Client: My target is a salivary secreted peptide from Obtectomera, a group of moths and butterflies. Where does my nanobody sit on it?

Target: MYRTTLVVLLAVFLCTKGEHLQVGTSMNNELIYTENVKLSAVPLTTRTKNVFFNGNDTRVIKGIWAIDMDNSKAKATVTSGGVGFTFTNLKIKSKRGDGLNFQVQIFA

Starting nanobody: QLQLVESGGGLVQAGGSLRLSCTASGSSSSMGWFRQGPGKEREFVAYIFLRTGSTYYADSVKGRFTISRDNAKNTLYLQMNSLKSEDTAVYYCAASAGGEPNNFVWGKGTRVTVSS

A model of the two together, with the target as the first chain:
Amino acid sequence: MYRTTLVVLLAVFLCTKGEHLQVGTSMNNELIYTENVKLSAVPLTTRTKNVFFNGNDTRVIKGIWAIDMDNSKAKATVTSGGVGFTFTNLKIKSKRGDGLNFQVQIFA
Amino acid sequence: QLQLVESGGGLVQAGGSLRLSCTASGSSSSMGWFRQGPGKEREFVAYIFLRTGSTYYADSVKGRFTISRDNAKNTLYLQMNSLKSEDTAVYYCAASAGGEPNNFVWGKGTRVTVSS
């Protein structure tokens, strides 16, 4: 648990200029889902990735981190579900002409 | 093993409507629709939790699409109204298979093309 949390904090520290999503808490919770989102830049185009997580109605989400691993202006938002639900959908959207490089972590 | 068969895809003009169906061979706790447009990643469209009847939609389809279930026919529906060219995609039915997170059974998909 703490090693995973430490990695998240270190990654955030190393990506000092990116925007991150951080809702809820990882304290005393288990990391139950990780997904890496990497999309190449396409000229004049925004890149979008939806991350859908279903905890099978029994895993109530306690925390959601979406860590921007690049120095980018991309945004990650919770569009459905989230903390307090057993599922979530996150939308990660780049600025026009940028790619995406995010790590998503879900704690329950 | 749970199997899902989608139908109802086709060619439709912008502003039109289409109804997708997904017949399941067994039961699941939750089901939904996902879609993959040309050159894009598969994305969430609509989801329903069958015990509670709670429904959830992607922002891009709220107010235009309605997910519903006919329990007697074990069939999931997606009513798609006010279709736009960006709704062009292969639409997939998915159902939770239980166990690990995101353990889904997927249908083969049904193609929806929205022309202007």
């Amino acid at each position: 648990m703490y090693r995973t949390t430490l990695v998240v904090l270190l990654a955030v520290f190393l990506c000092t200029k990116g925007e991150h999503l951080q809702v809820g808490t990882s304290m005393n919770n288990e990391l139950i889902y990780t997904e890496n989102v990497k999309l190449s830049a396409v000229p004049l185009t925004t890149r979008t990735k939806n991350v859908f997580f279903n905890g099978n109605d029994t895993r109530v989400i306690k925390g959601i981190w979406a860590i921007d691993m690049d120095n980018s202006k991309a945004k990650a938002t919770v569009t459905s579900g989230g903390v307090g639900f057993t599922f979530t959908n996150l939308k990660i959207k780049s600025k026009r002409g940028d790619g995406l490089n995010f790590q998503v972590q879900i704690f329950a | 093993q749970l199997q899902l068969v989608e139908s109802g895809g086709g060619l439709v003009q912008a502003g039109g409507s289409l109804r997708l169906s997904c017949t399941a061979s067994g039961s699941s706790s939750s089901m939904g629709w996902f879609r993959q447009g040309p050159g894009k990643e598969r994305e969430f469209v609509a989801y329903i939790f069958l015990r509670t009847g709670s429904t959830y939609y992607a922002d891009s389809v709220k107010g235009r699409f309605t997910i519903s279930r006919d329990n007697a026919k074990n069939t999931l529906y997606l009513q798609m109204n006010s279709l736009k060219s960006e709704d062009t995609a292969v639409y997939y039915c998915a159902a939770s298979a239980g166990g690990e997170p995101n353990n889904f059974v997927w249908g083969k998909g049904t193609r929806v093309t929205v022309s202007s």

Consultant: It is modelled against strands bearing aromatic side chains and a neighbouring polar loop. All structures and outcomes here come from comparing computed models, not from measurements. Numbering is sequential along each chain, with no antibody scheme.

Client: Call the best design so far the parent. Binder S30 hydrogen-bonds to target N54, and the backbone of binder E100 to target N56. Does S30L with E100H bring stronger binding?

Consultant: No, predicted binding weakens sharply. The nanobody has no reliable placement, so neither replacement can be singled out.

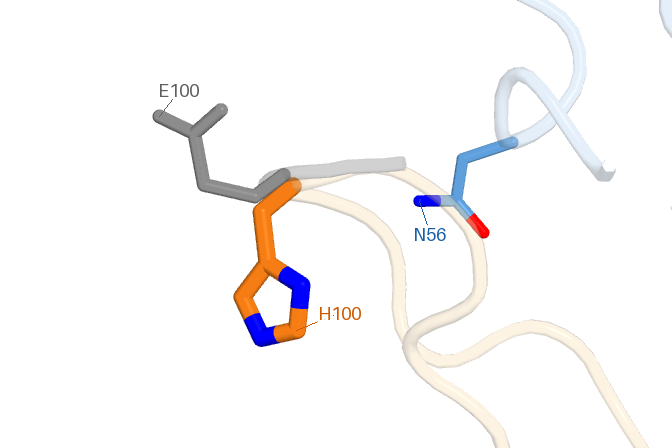
E100H near target N56, with the old side chain gray, the new one orange and the target blue. Only one of the repeated predictions is pictured each time, with dashes for its possible hydrogen bonds; the text goes by what most predictions agree on, which may be fewer bonds.

Client: Binder N102 touches target F53 and hydrogen-bonds to target Y33 and the backbones of F52 and N54. Would N102Y, plus S30H at the contact with target N54, disrupt binding?

Consultant: Yes, predicted binding is severely disrupted. The complex is too uncertain to show which replacement is responsible.

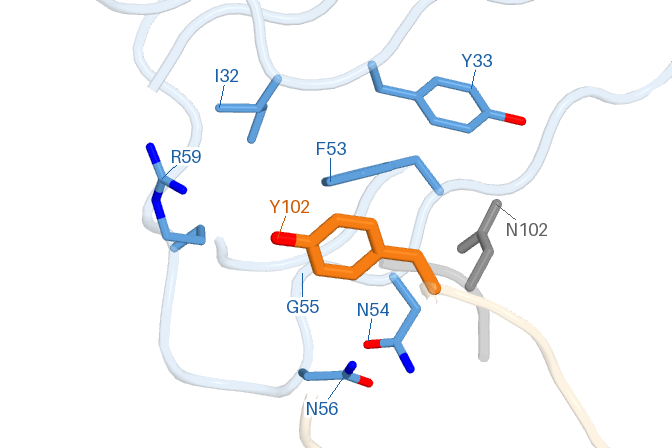
N102Y with target Y33, F53, N54 and R59.

Client: Up, down or flat: how does E100V, at the backbone contact with target N56, affect binding?

Consultant: Flat, in the prediction. Valine keeps that bond, probably because it needs no particular side chain. The parent stays.

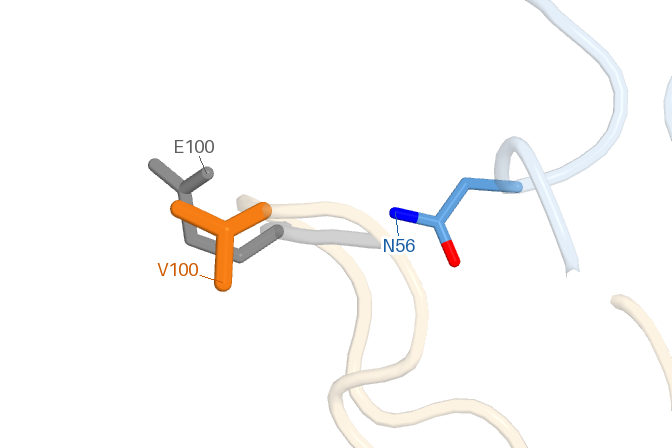
E100V beside target N56.

Client: Binder F104 rests on target F52 and N54. Before I order F104I, does it hurt binding?

Consultant: No, it is predicted to be essentially neutral, and is not kept. Isoleucine retains target F52 but loses N54, and binder E43 loses its hydrogen bond to target N50. An aromatic ring seems dispensable here.

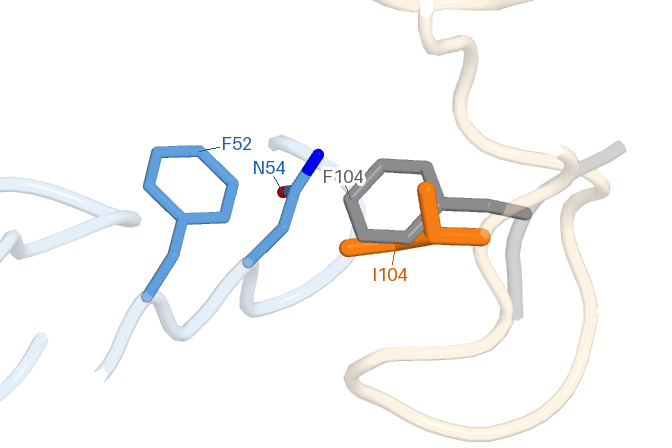
F104I beside target F52 and N54.

Client: Does S30G, replacing the serine bonded to target N54, compromise binding?

Consultant: Yes, predicted binding is weaker, with no dependable pose. Losing the hydroxyl or loosening the backbone could be the cause.

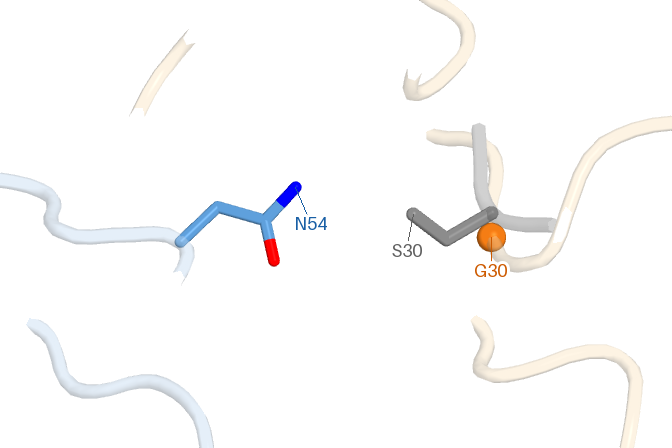
S30G beside target N54.

Client: Does S30Q, at that same contact, bring stronger binding than the parent's?

Consultant: No, predicted binding is about equal. Glutamine hydrogen-bonds to target N54 and D57. Binder S29 also gains a bond to D57, while binder F49 stops touching it. These changes may cancel, and serine stays.

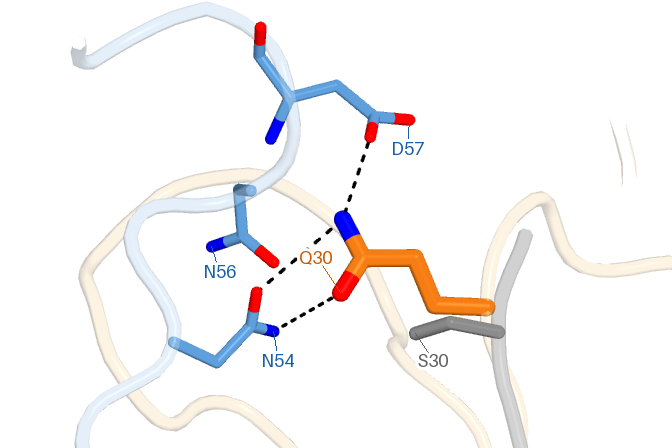
S30Q with target N54, N56 and D57.

Client: Binder F49 lies against target D57 and F87, while binder N102 engages target Y33 and F52 through N54. Would F49T with N102Y disrupt binding?

Consultant: No, it enhances predicted binding, and both enter the parent. Binder T49 keeps only the target D57 contact. Binder Y102 lies against target Y33, F53, G55 and R59, hydrogen-bonding to R59. The backbones of binder R42 and L50 gain bonds to target N50 and D57 respectively, and binder Y47 reaches target F87, though binder S30, E43 and E100 lose their bonds. Tyrosine may suit that aromatic patch, and threonine may make room near the loop, but this round cannot separate them.

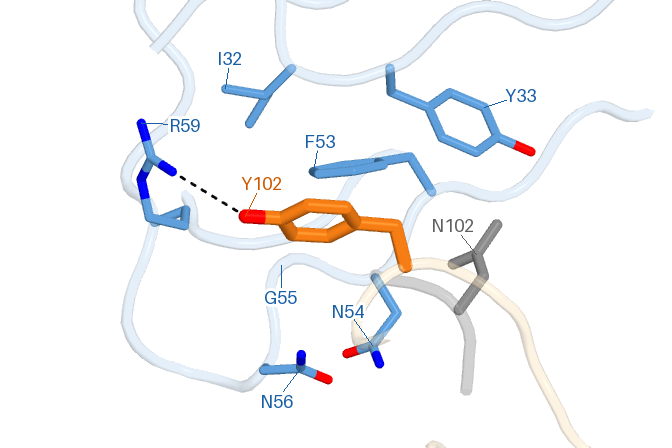
N102Y with target Y33, F53, G55 and R59.

Client: Binder Y56 sits against target F85 and F87. Is binding up, down or flat with Y56L?

Consultant: Far down, as modelled, with no trustworthy placement. Leucine may be a poor substitute for a flat ring against these phenylalanines.

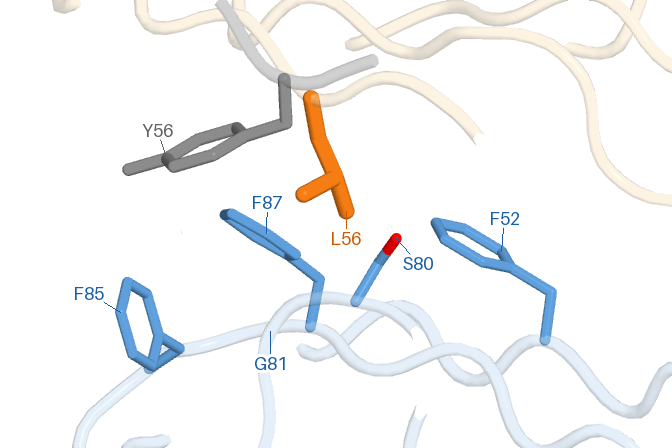
Y56L with target F52, F85 and F87.

Client: Binder T49 touches target D57. Before T49Y goes on the order sheet, does it hurt?

Consultant: Yes, predicted binding suffers. Tyrosine touches target D57 and F87 and hydrogen-bonds to T86, but binder L50 and R51 lose their backbone bonds to D57. Its bulk probably displaces contacts worth more than those it adds.

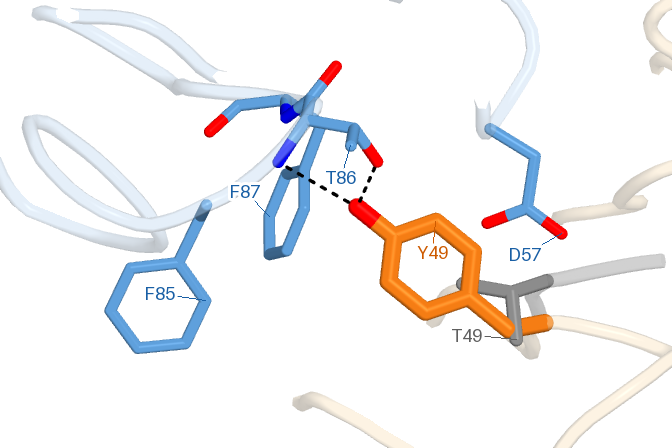
T49Y with target D57, T86 and F87.

Client: Binder L50 bonds to target D57 through its backbone. Does L50F compromise binding?

Consultant: No, it is a predicted improvement and is carried forward. That bond persists, and binder S29 gains one to the backbone of target N56. Binder R42 loses its bond to target N50, and binder R51 its packing against target D57. The ring shows no contact of its own, so the gain has no clear explanation.

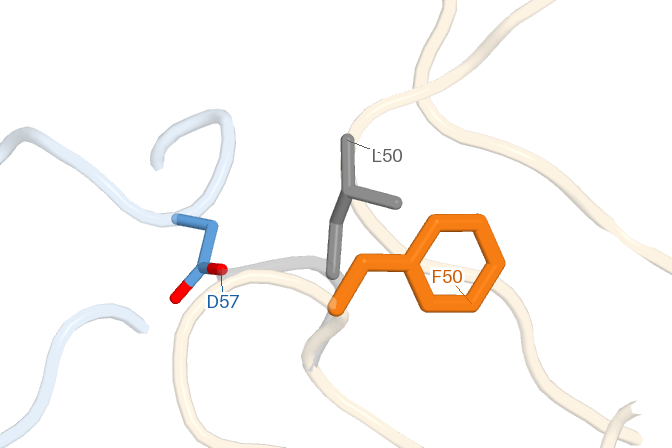
L50F beside target D57.

Client: Binder S96 rests against target N56. Does S96N bring stronger binding?

Consultant: No, computed binding weakens. Asparagine only grazes target N54 and N56, suggesting that the compact serine fits better.

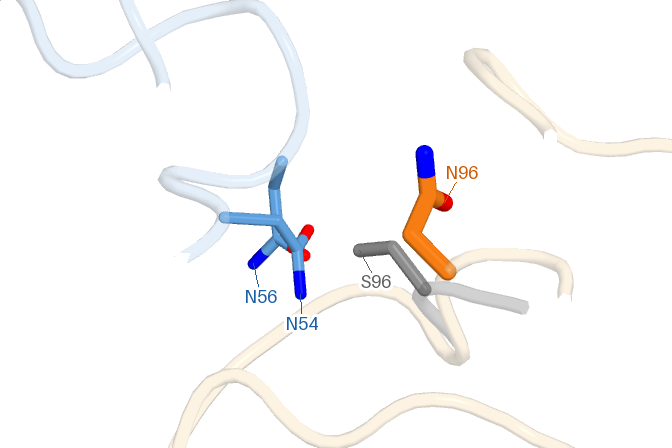
S96N with target N54 and N56.

Client: Would T49S with S96Q, where the parent touches target D57 and N56 respectively, disrupt binding?

Consultant: Yes, predicted binding falls steeply. Yet binder S49 hydrogen-bonds to target D57, binder Q96 to target N54 and N56, and binder S30 and Y47 gain bonds too, while S29 loses one. The contacts don't explain the drop, though burying polar groups can cost more than their bonds repay.

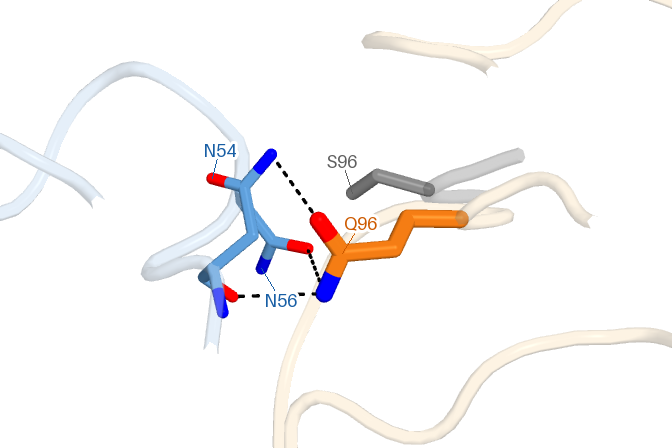
S96Q with target N54 and N56.

Client: Binder Y47 lies against target F52 and F87. Up, down or flat for Y47F?

Consultant: Down, by a large predicted margin. The ring keeps target F52 but trades F87 for N54. Binder F50 and G99 lose backbone bonds to target D57 and N56, although binder S29, S30 and T49 form new bonds. The hydroxyl may help position the ring and its neighbours.

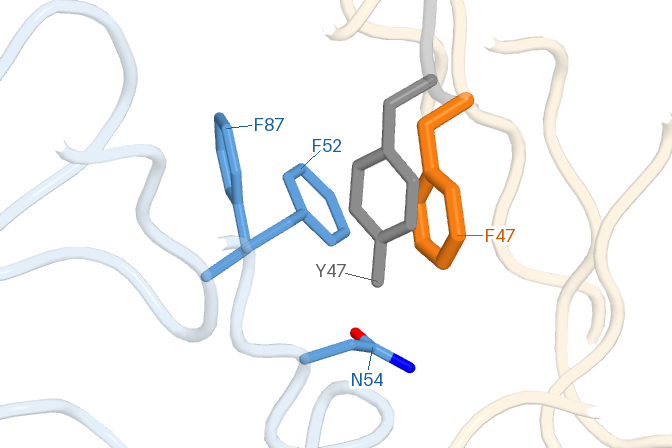
Y47F with target F52, N54 and F87.

Client: Binder S30 now only brushes target N54. Before I order S30H alone, does it hurt?

Consultant: Yes, predicted binding suffers greatly, and no reliable pose emerges. Since glutamine is tolerated in the starting design, the rigid ring may matter more than size. S30H could also account for the second round's decline, though the parent differs.

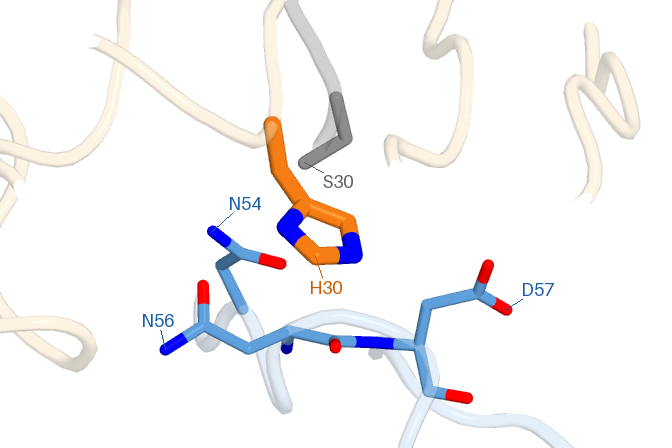
S30H with target N54, N56 and D57.

Client: Does Y56W, replacing the tyrosine against target F85 and F87, compromise binding?

Consultant: Yes, it heavily compromises predicted binding. Tryptophan touches the same residues, so contacts alone give no reason. Taken with leucine, it suggests a need for tyrosine's shape or hydroxyl.

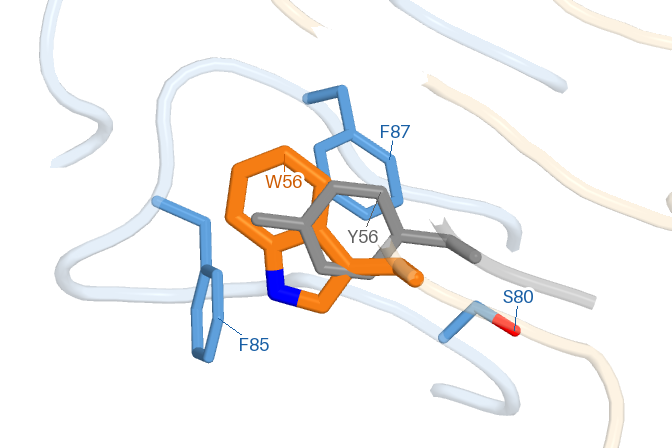
Y56W with target S80, F85 and F87.

Client: Binder F104 still rests on target F52 and N54. Does F104Q bring stronger binding?

Consultant: Yes, stronger binding is predicted, and it is kept. Glutamine leaves target F52 but touches and hydrogen-bonds to N54. Binder Y47 also bonds to target N54, and the backbone of binder S30 to target N54 and N56, while binder S29, G99 and Y102 lose contacts with N56. An amide probably complements N54 in a way phenylalanine and isoleucine cannot.

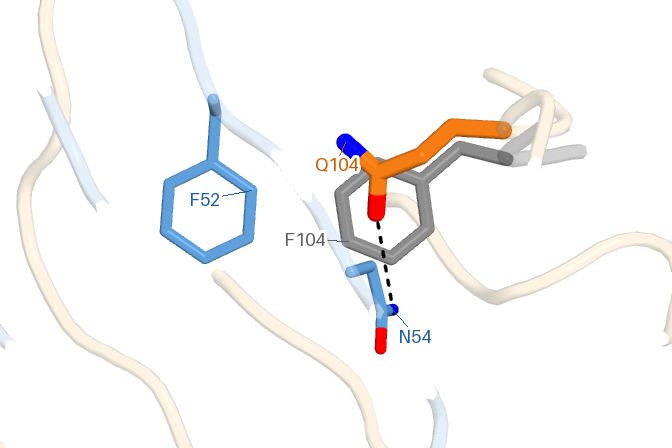
F104Q beside target F52 and N54.

Client: Which design is best overall?

Consultant: The one carrying F49T, L50F, N102Y and F104Q. Its predicted binding is far better than the starting design's, and its interface is modelled with confidence.

Final nanobody: QLQLVESGGGLVQAGGSLRLSCTASGSSSSMGWFRQGPGKEREFVAYITFRTGSTYYADSVKGRFTISRDNAKNTLYLQMNSLKSEDTAVYYCAASAGGEPYNQVWGKGTRVTVSS

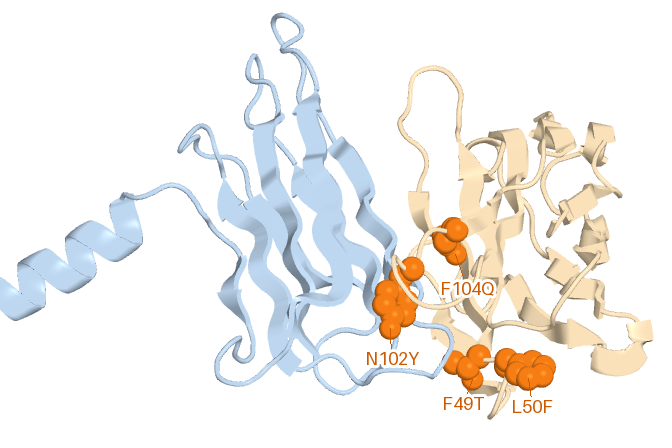
The final complex, with the target pale blue, the binder pale orange and the changed side chains as orange spheres.

Client: So what does this target want from a binder?

Consultant: The predictions favor aromatic side chains over its strands: binder F34, F44 and Y47 on target F52, binder Y47 and Y56 on target F87, and binder Y102 on target I32 and F53. Acidic binder E41 forms salt bridges with target R47 and K49, although binder 34, 41 and 44 are never varied.

Around the polar loop, they favor glutamine at binder 104 for target N54, small serine at binder 96 against target N56, and backbone bonds from binder F50 and R51 to target D57. Phenylalanine does better than leucine at binder 50, and threonine better than tyrosine at 49.

They argue against histidine or glycine at binder 30, amides at 96, removing the Y47 hydroxyl, and leucine or tryptophan at 56. Extra hydrogen bonds alone do not ensure better predicted binding, particularly when backbone bonds to target D57 are lost in exchange.